# A minibinder against a restriction endonuclease from Alphaproteobacteria

A glutamate stands out from the valines, leucines and methionine of a mostly helical site on this target, a restriction endonuclease from Alphaproteobacteria. The sequence given may represent one domain of the enzyme. All structures and effects described here are predictions, and none rests on a binding measurement.

Target: MIDIQNIDGNPDLLAHSRLLFAMQRTFQHIGEHDGIGLTKSKAFNRKFTHWAAEHYDWPEYELSKLLRINKVLNEEDVPPVMVIHDLMVLAKLGRPYKGTFRMTVKAKALTNNPGKLFAELAQIFLFQYDHGQMSRFGDVAPGNWDVFLNVINVEAESGVAESDLVKTFYGVEDTVGTFDREYHWYKSSLFITVLRPLCWIGFLEETREGDDLLAPRLYTKTPLWRACLHLDTDDMLQAIKLI

Starting design: MSEAAERFLRYLDAFAARFSRYPDDDDVELDPDERAEIDRMVRVIAADPELRRKSLSRIFLLKGRRAYPPRGKRRLDRFFAELFARLIEELRRR

Co-folded model of the target and the binder:
């Protein structure tokens, strides 16, 4: 069983986590505005959703980019806001009260302990959150986090392309110049359920070589990965001197 | 990846699949043929830097694949555990 280590108060390491940053900004907002207004469907209201899109500084979900698609933003239009809301419920960090969403006693206690907050959020986001609900295809490939983390631990040591991970996990290769439905299904599944969650937590960093939009995306492990994850492959990886 | 390394990984897949012959709940000592195979695999893997990484990844895939037959899983896990121990010893001698 993989257990995410508590790294107590190391701000340089924790700065890798967009998820933690967004949660902390949400806690601050709740404190400053006496909660988040809820809609009739119990979603976060538009006022908060627009504020979050602007202030989460979440890659690919910037306010200006989102407003090109929608004139106004509901919670479901901004996946990071949905994730934060869901995690607050799952982790018992927030609850509804008289038309607003408020911090629990647990959340207030964690405000000044970001290392513990991070470890709990990461544990829940990886191992309890249903990432498959984001799938455009309705289904996702089955998987096991022990396998995903240990294989990525090895393959991403010096950076690894997304297509190489798809081939490694599923045996399917990218066919350049043609649309391969099977490849893109597995690619989408791996991204939604594994790679994106790991990037959002701050365990992986996605880059492209240079500014070329045609360059492959590369995934590398961050210092936060190395500090928080103790994996079965660590000893062998050390022995083969890939580090 | 070299053609030889790809052939070894396919061999490893086929070899692991043969463990379906064993009862899943038995914790039995590996036989001499299995121990000789460990020695052979250690030599092959240790000699090829790319195969060191790729074999490690492949073994974790085999351990976690849903399609991997449940029969013989404990014996296969024991085989891989001994393989890892011997491979680590071999690599540390360098």
């Amino acid at each position: 069983m993989i257990d995410i280590q508590n790294i107590d108060g190391n701000p340089d390491l924790l700065a890798h986590s967009r998820l933690l940053f967004a949660m902390q900004r949400t806690f601050q907002h709740i404190g400053e505005h006496d909660g988040i207004g809820l809609t009739k469907s119990k979603a976060f209201n538009r006022k908060f959703t627009h504020w979050a899109a602007e202030h989460y500084d979440w890659p690919e979900y910037e306010l200006s980019k989102l407003l090109r698609i929608n004139k106004v933003l509901n919670e479901e239009d901004v996946p990071p806001v949905m994730v934060i809301h869901d995690l607050m419920v799952l982790a018992k960090l927030g609850r509804p009260y008289k038309g607003t969403f408020r911090m629990t006693v647990k959340a207030k206690a964690l405000t000044n302990n970001p290392g513990k907050l991070f470890a709990e959020l990461a544990q829940i986001f990886l191992f309890q959150y249903d990432h498959g609900q984001m799938s455009r295809f309705g289904d996702v490939a089955p998987g096991n986090w022990d396998v995903f983390l240990n294989v990525i631990n090895v393959e991403a040591e010096s950076g690894v392309a997304e297509s190489d991970l798809v081939k490694t996990f599923y045996g399917v290769e990218d066919t350049v110049g043609t649309f391969d439905r099977e490849y893109h299904w597995y690619k989408s599944s791996l991204f939604i359920t594994v790679l994106r969650p790991l990037c959002w937590i701050g365990f992986l960093e996605e880059t492209r070589e240079g500014d070329d939009l045609l360059a492959p995306r590369l995934y590398t492990k961050t210092p936060l990965w190395r500090a928080c994850l103790h994996l079965d492959t660590d000893d062998m990886l050390q022995a083969i001197k890939l580090i | 990846m070299s053609e030889a390394a790809e052939r070894f990984l396919r061999y490893l897949d086929a070899f692991a699949a043969r463990f379906s012959r064993y009862p899943d709940d038995d914790d039995v000592e590996l036989d001499p043929d299995e121990r000789a195979e460990i020695d052979r695999m250690v030599r092959v893997i240790a000699a090829d830097p790319e195969l060191r990484r790729k074999s490690l990844s492949r073994i974790f895939l085999l351990k976690g694949r849903r399609a991997y037959p449940p029969r013989g899983k404990r014996r296969l896990d024991r085989f891989f555990a001994e393989l890892f121990a011997r491979l680590i010893e071999e690599l540390r001698r360098r």

The glutamate is the target's E155, which meets K54 and S57 on helix 3 of the starting binder. That helix also lies against the target's V151, V154 and T233, while binder helix 4 covers M236, A239 and I240. The binder has 94 residues, so all higher numbers belong to the target. Each variant is built on the best design so far and compared with it.

## 1. Positions 54 and 60

The variant with K to R at position 54 and F to Y at position 60 is predicted to match the starting design. On helix 3, R54 keeps the salt bridge to the target's E155 but loses lysine's close packing. Y60 lies against N150, D232 and T233, as phenylalanine does, and adds a hydrogen bond to D232. Binder L87 loses contact with M236. With no net gain, neither change is kept.

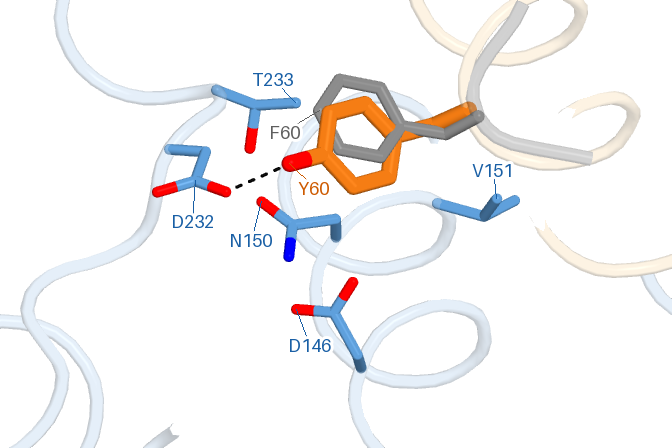
F to Y at position 60 near target N150, D232 and T233, with the old side chain gray, the new one orange and target residues blue. These views use one predicted model apiece and draw its polar contacts as dashes; the text goes by what most predictions agree on, which may be fewer bonds.

## 2. Positions 54 and 60

The likely effect of K to R at position 54 and F to R at position 60 is that binding gets far weaker. No reliable complex emerges. Because R54 is tolerated in variant 1, suspicion falls on R60, whose charge may be awkward to bury despite the nearby target D232. The starting design stays.

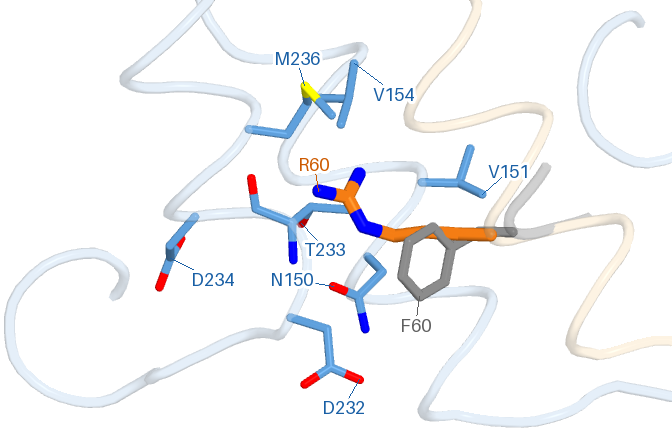
F to R at position 60, laid onto the earlier design's pose, near target N150, V151, D232 and T233.

## 3. Positions 6 and 61

With E to V at position 6 and L to F at position 61, the modelled association deteriorates sharply, leaving the binder's placement uncertain. E6, on helix 1, only grazes the target's K167, whereas L61 nestles against V151, T168 and F169. A rigid ring may be too large there, although the loss of E6 could also matter. Both changes are dropped.

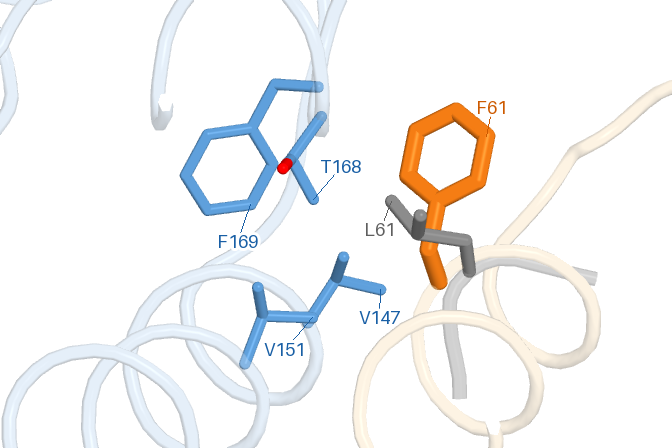
L to F at position 61, with target V147, V151, T168 and F169.

## 4. Positions 54 and 60

Substituting K to N at position 54 and F to W at position 60 is predicted to underperform the starting design by a wide margin. No dependable binding arrangement is found. Neutral asparagine cannot reproduce the salt bridge to the target's E155, and tryptophan may crowd N150 and T233. Either could be responsible, and neither is kept.

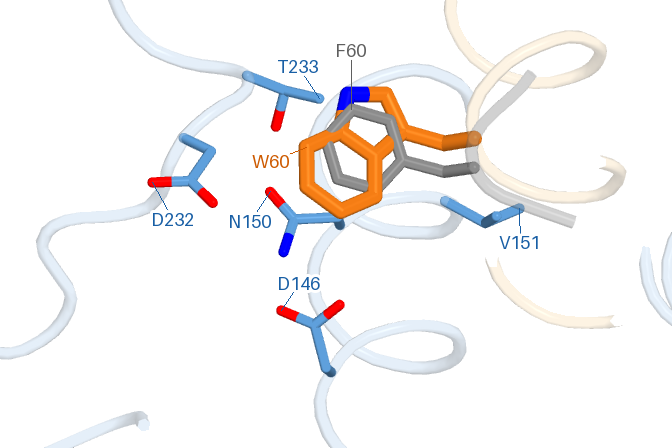
F to W at position 60, with target N150, V151, D232 and T233.

## 5. Positions 60 and 92

The expected effect of F to V at position 60 and R to E at position 92 is that binding gets stronger. V60 gives up the target's D232 and T233, keeps N150, and gains V147 and V151. A compact nonpolar side chain plausibly nests well against these valines. Position 92, on helix 4, has no lasting contact before or after, though its charge reversal may contribute. This becomes the best design so far.

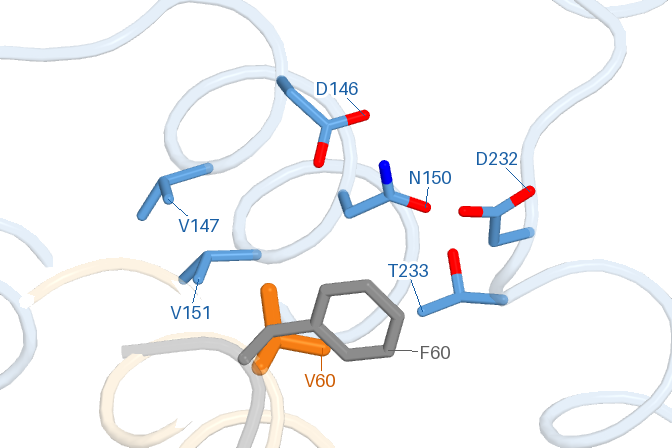
F to V at position 60, with target V147, N150, V151, D232 and T233.

## 6. Positions 53 and 54

With R to A at position 53 and K to R at position 54, the predicted association seems to deteriorate. Binder R53 lies along the target's V154 and forms a salt bridge with E155, while alanine merely brushes V154 and I240. R54 keeps its own bridge to E155 but lacks lysine's packing and hydrogen bond to T168. Binder I88 also leaves A239. Weaker pairing around E155 is a plausible cause, and variant 5 stays.

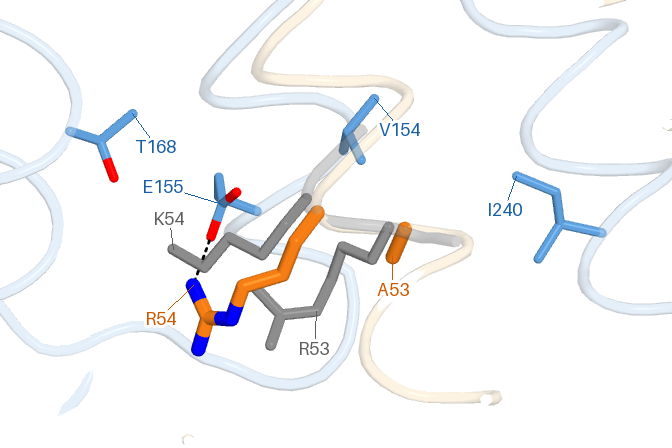
R to A at position 53 and K to R at position 54, with target V154, E155, T168 and I240.

## 7. Positions 61 and 69

The variant with L to I at position 61 and P to T at position 69 is predicted to outperform the best design so far. I61 retains the target's V151 and T168, though not F169 in this model. Position 69, in a loop, makes no persistent contact in either form. Binder R53 shifts from V154 to L242, and L87 gains I240. The contacts do not reveal which change helps, and both are carried forward.

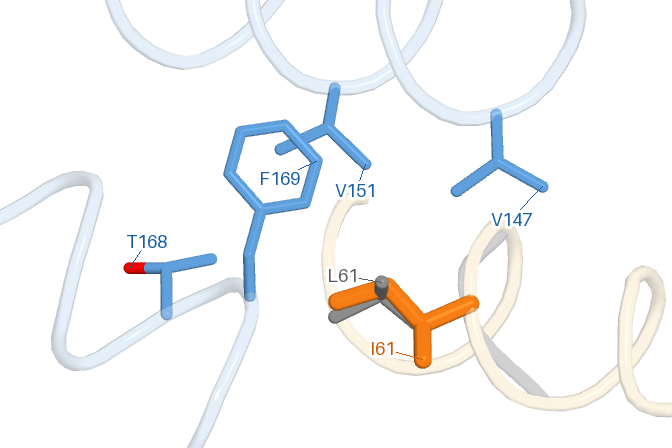
L to I at position 61, with target V147, V151, T168 and F169.

## 8. Positions 49 and 62

The likely effect of P to R at position 49 and L to I at position 62 is that binding strengthens. Both sit on helix 3. Proline scarcely reaches the target's L242, whereas the long arginine rests against it and hydrogen-bonds to its backbone. Position 62 has no regular target contact either way, so R49 is the more plausible source of the gain. The pair joins the best design so far.

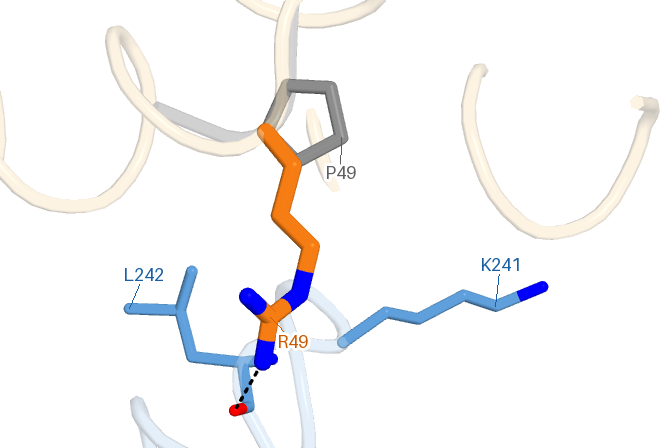
P to R at position 49, with target K241 and L242.

## 9. Positions 53 and 92

With R to L at position 53 and E to L at position 92, the computed association worsens. L53 trades the target's E155 and L242 for V154 and I240, and L92 reaches I243. Binder L56 and S57 also gain packing. However, R49 releases L242, and R52 loses its hydrogen bond to the I240 backbone. The added nonpolar contact apparently fails to repay the lost polar bonds, so variant 8 stays.

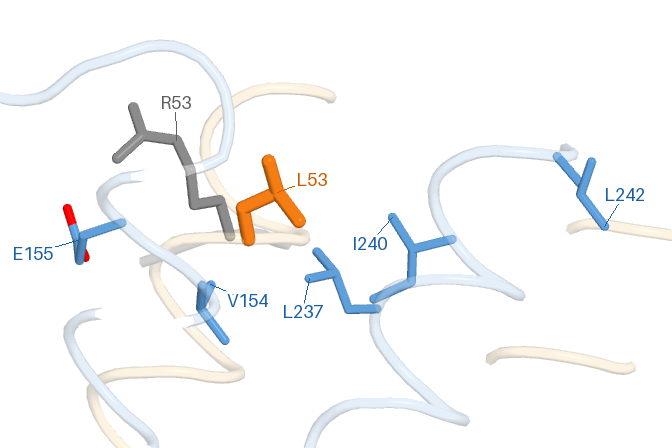
R to L at position 53, with target V154, E155, I240 and L242.

## 10. Positions 57 and 88

Introducing S to D at position 57 and I to T at position 88 is predicted to fall far short of the best design so far. The binder cannot be placed with confidence. S57 hydrogen-bonds to the target's E155, so aspartate would probably bring like charges together. Threonine also offers A239 less nonpolar surface than I88 does. Both changes are discarded.

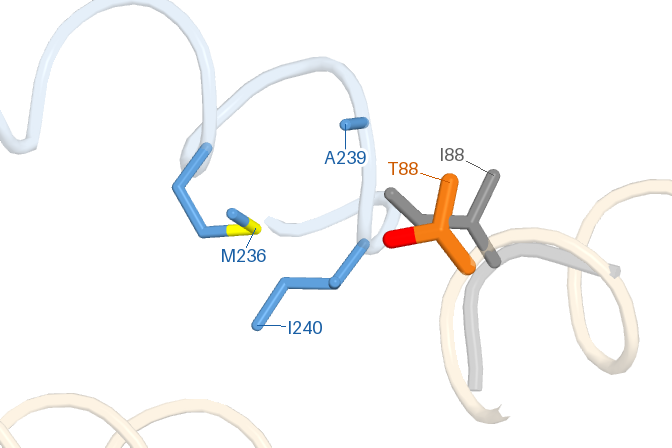
I to T at position 88, laid onto the earlier design's pose, with target M236, A239 and I240.

## 11. Positions 87 and 88

The expected effect of L to M at position 87 and I to Q at position 88 is that binding gets neither stronger nor weaker. On helix 4, M87 still meets the target's I240 and Q88 still meets A239. This tolerance of a polar residue at position 88 hints that D57 is the larger problem in variant 10. Neither change is adopted.

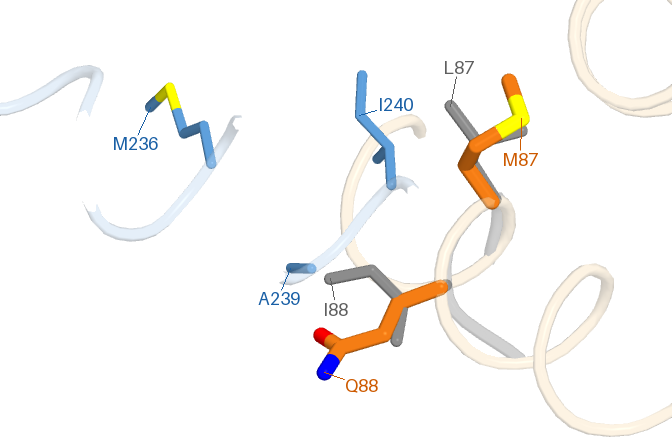
L to M at position 87 and I to Q at position 88, with target M236, A239 and I240.

## 12. Positions 52 and 60

With R to E at position 52 and V to Y at position 60, the predicted association deteriorates greatly. E52 still touches the target's I240 but cannot donate arginine's hydrogen bond to its backbone. Y60 leaves V147 and V151 for T233 and a hydrogen bond to D232, as in variant 1. Binder R49 and R53 lose their packing against L242. Both changes may be costly, and neither is kept.

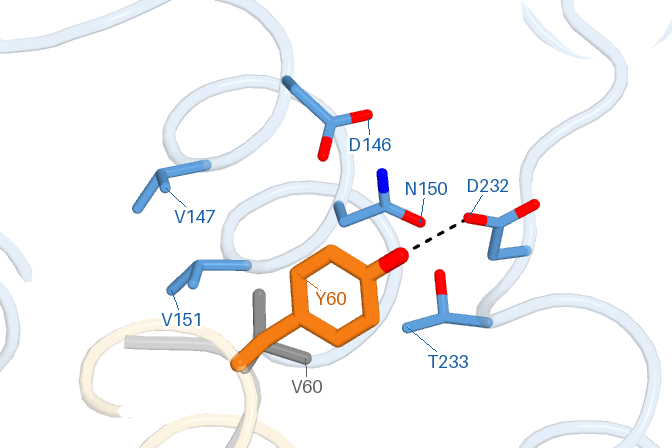
V to Y at position 60, with target V147, N150, V151, D232 and T233.

## 13. Positions 53 and 87

The variant with R to K at position 53 and L to R at position 87 is predicted to underperform the best design so far severely. It yields no trustworthy complex. Lysine preserves the charge facing the target's E155, though with shorter reach, while R87 replaces a leucine against nonpolar I240. Burying that charge may be the greater penalty, but the changes are not tested separately. Variant 8 stays.

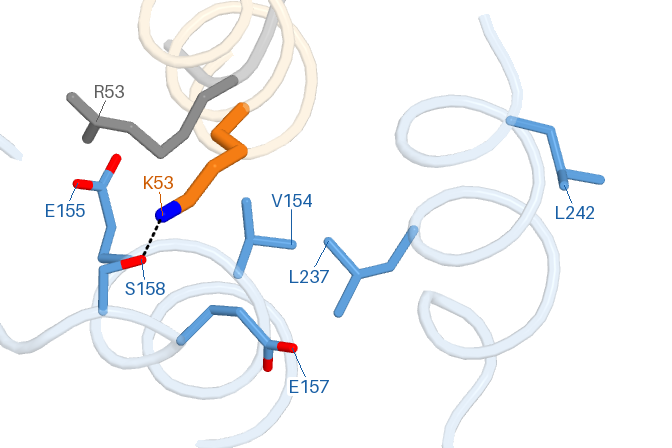
R to K at position 53, with target V154, E155, E157 and L242.

## 14. Positions 49 and 53

The likely effect of R to E at position 49 and R to Q at position 53 is that binding weakens. E49 no longer holds the target's L242, and Q53 only skims the surface around E155, with no salt bridge. Binder R52 and K54 lose their hydrogen bonds to I240 and T168. New contacts from I88 and L91 to the target's I243 apparently do not compensate, and the pair is set aside.

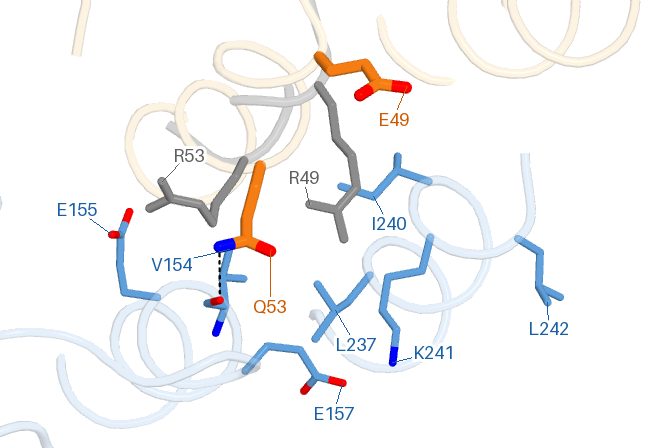
R to E at position 49 and R to Q at position 53, with target V154, E155 and L242.

## 15. Positions 6 and 91

With E to Q at position 6 and L to W at position 91, the modelled association seems to decline. In the best design so far, E6 forms a salt bridge with the target's K167, which glutamine loses. W91, on helix 4, spreads over M236, A239, I240 and I243 but gives up leucine's packing and backbone hydrogen bond with K241. Binder R49 and R52 also lose their bonds to the target backbone, perhaps because the ring displaces this end of the interface. Neither change is retained.

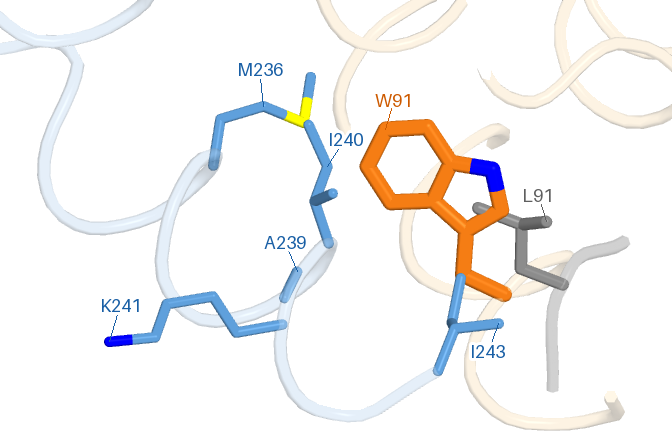
L to W at position 91, with target M236, A239, I240, K241 and I243.

## 16. Positions 84 and 91

Substituting F to R at position 84 and L to D at position 91 is predicted to underperform the best design so far. On helix 4, R84 still touches the target's M236, and D91 touches I240 and hydrogen-bonds to the K241 backbone. Both put charge against nonpolar surface, a probable cost, and binder R49 and R52 again lose their hydrogen bonds. Variant 8 stays.

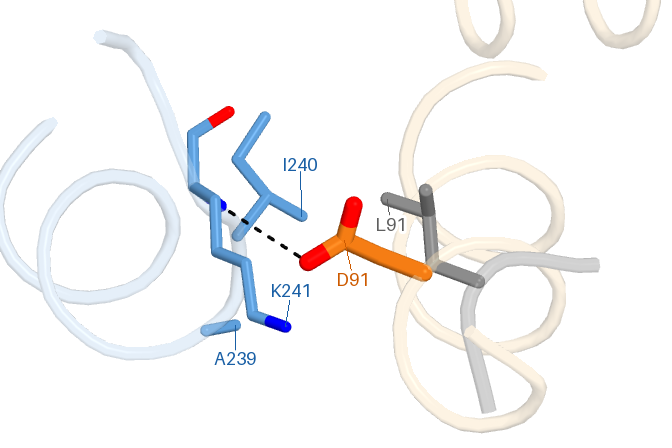
L to D at position 91, with target A239, I240 and K241.

## 17. Positions 56 and 84

The expected effect of L to M at position 56 and F to M at position 84 is that binding stays about the same. M56, on helix 3, keeps the target's V154, M236 and I240 but loses T233. M84 keeps M236 and adds I240. Flexible, nonpolar methionine appears to be an adequate substitute, but without a gain neither change is kept.

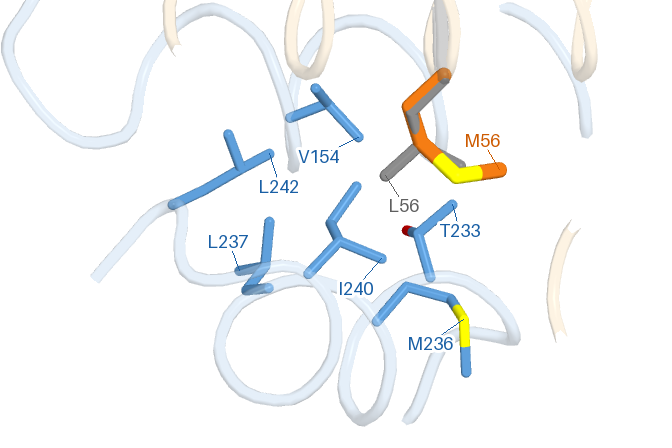
L to M at position 56, with target V154, T233, M236 and I240.

## What the target asks of a binder

The best design overall is variant 8, predicted to bind far better than the start, with a confidently modelled interface. It carries R49, V60, I61, I62, T69 and E92.

Final design: MSEAAERFLRYLDAFAARFSRYPDDDDVELDPDERAEIDRMVRVIAADRELRRKSLSRIVIIKGRRAYTPRGKRRLDRFFAELFARLIEELERR

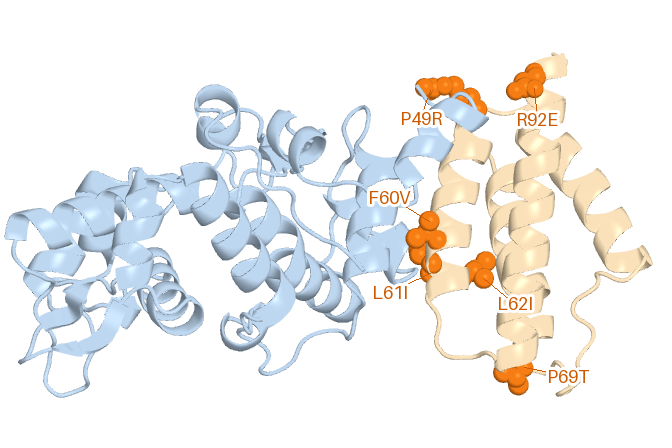
The final complex, with the target pale blue, the binder pale orange and side chains that differ from the start as orange spheres.

The predictions favor a binder whose helix 3 surrounds the target's E155 with positive R53 and K54 and a small hydrogen-bond donor, S57. Long donor side chains also suit exposed target backbone: R49 reaches L242, R52 reaches I240 and R58 reaches T168. On helix 1, acidic E6 complements K167.

The favored core is nonpolar and modest in size. Binder V60 fits against V147, N150 and V151, I61 against V151, T168 and, in the final model, F169, and L56 between V154 and M236. From helix 4, F84, L87, I88 and L91 cover the target from M236 to K241. Methionine appears acceptable at positions 56, 84 and 87, as does glutamine at 88.

Since every change is tested in a pair, individual cautions remain inferences. The predictions disfavor replacing R53, acidic residues at 49, 52 or 57, charges at 60, 84, 87 or 91, and large rings at 60, 61 or 91. They give no support to adding nonpolar contact at the expense of the salt bridges to E155 or the hydrogen bonds to the backbone of I240 and L242.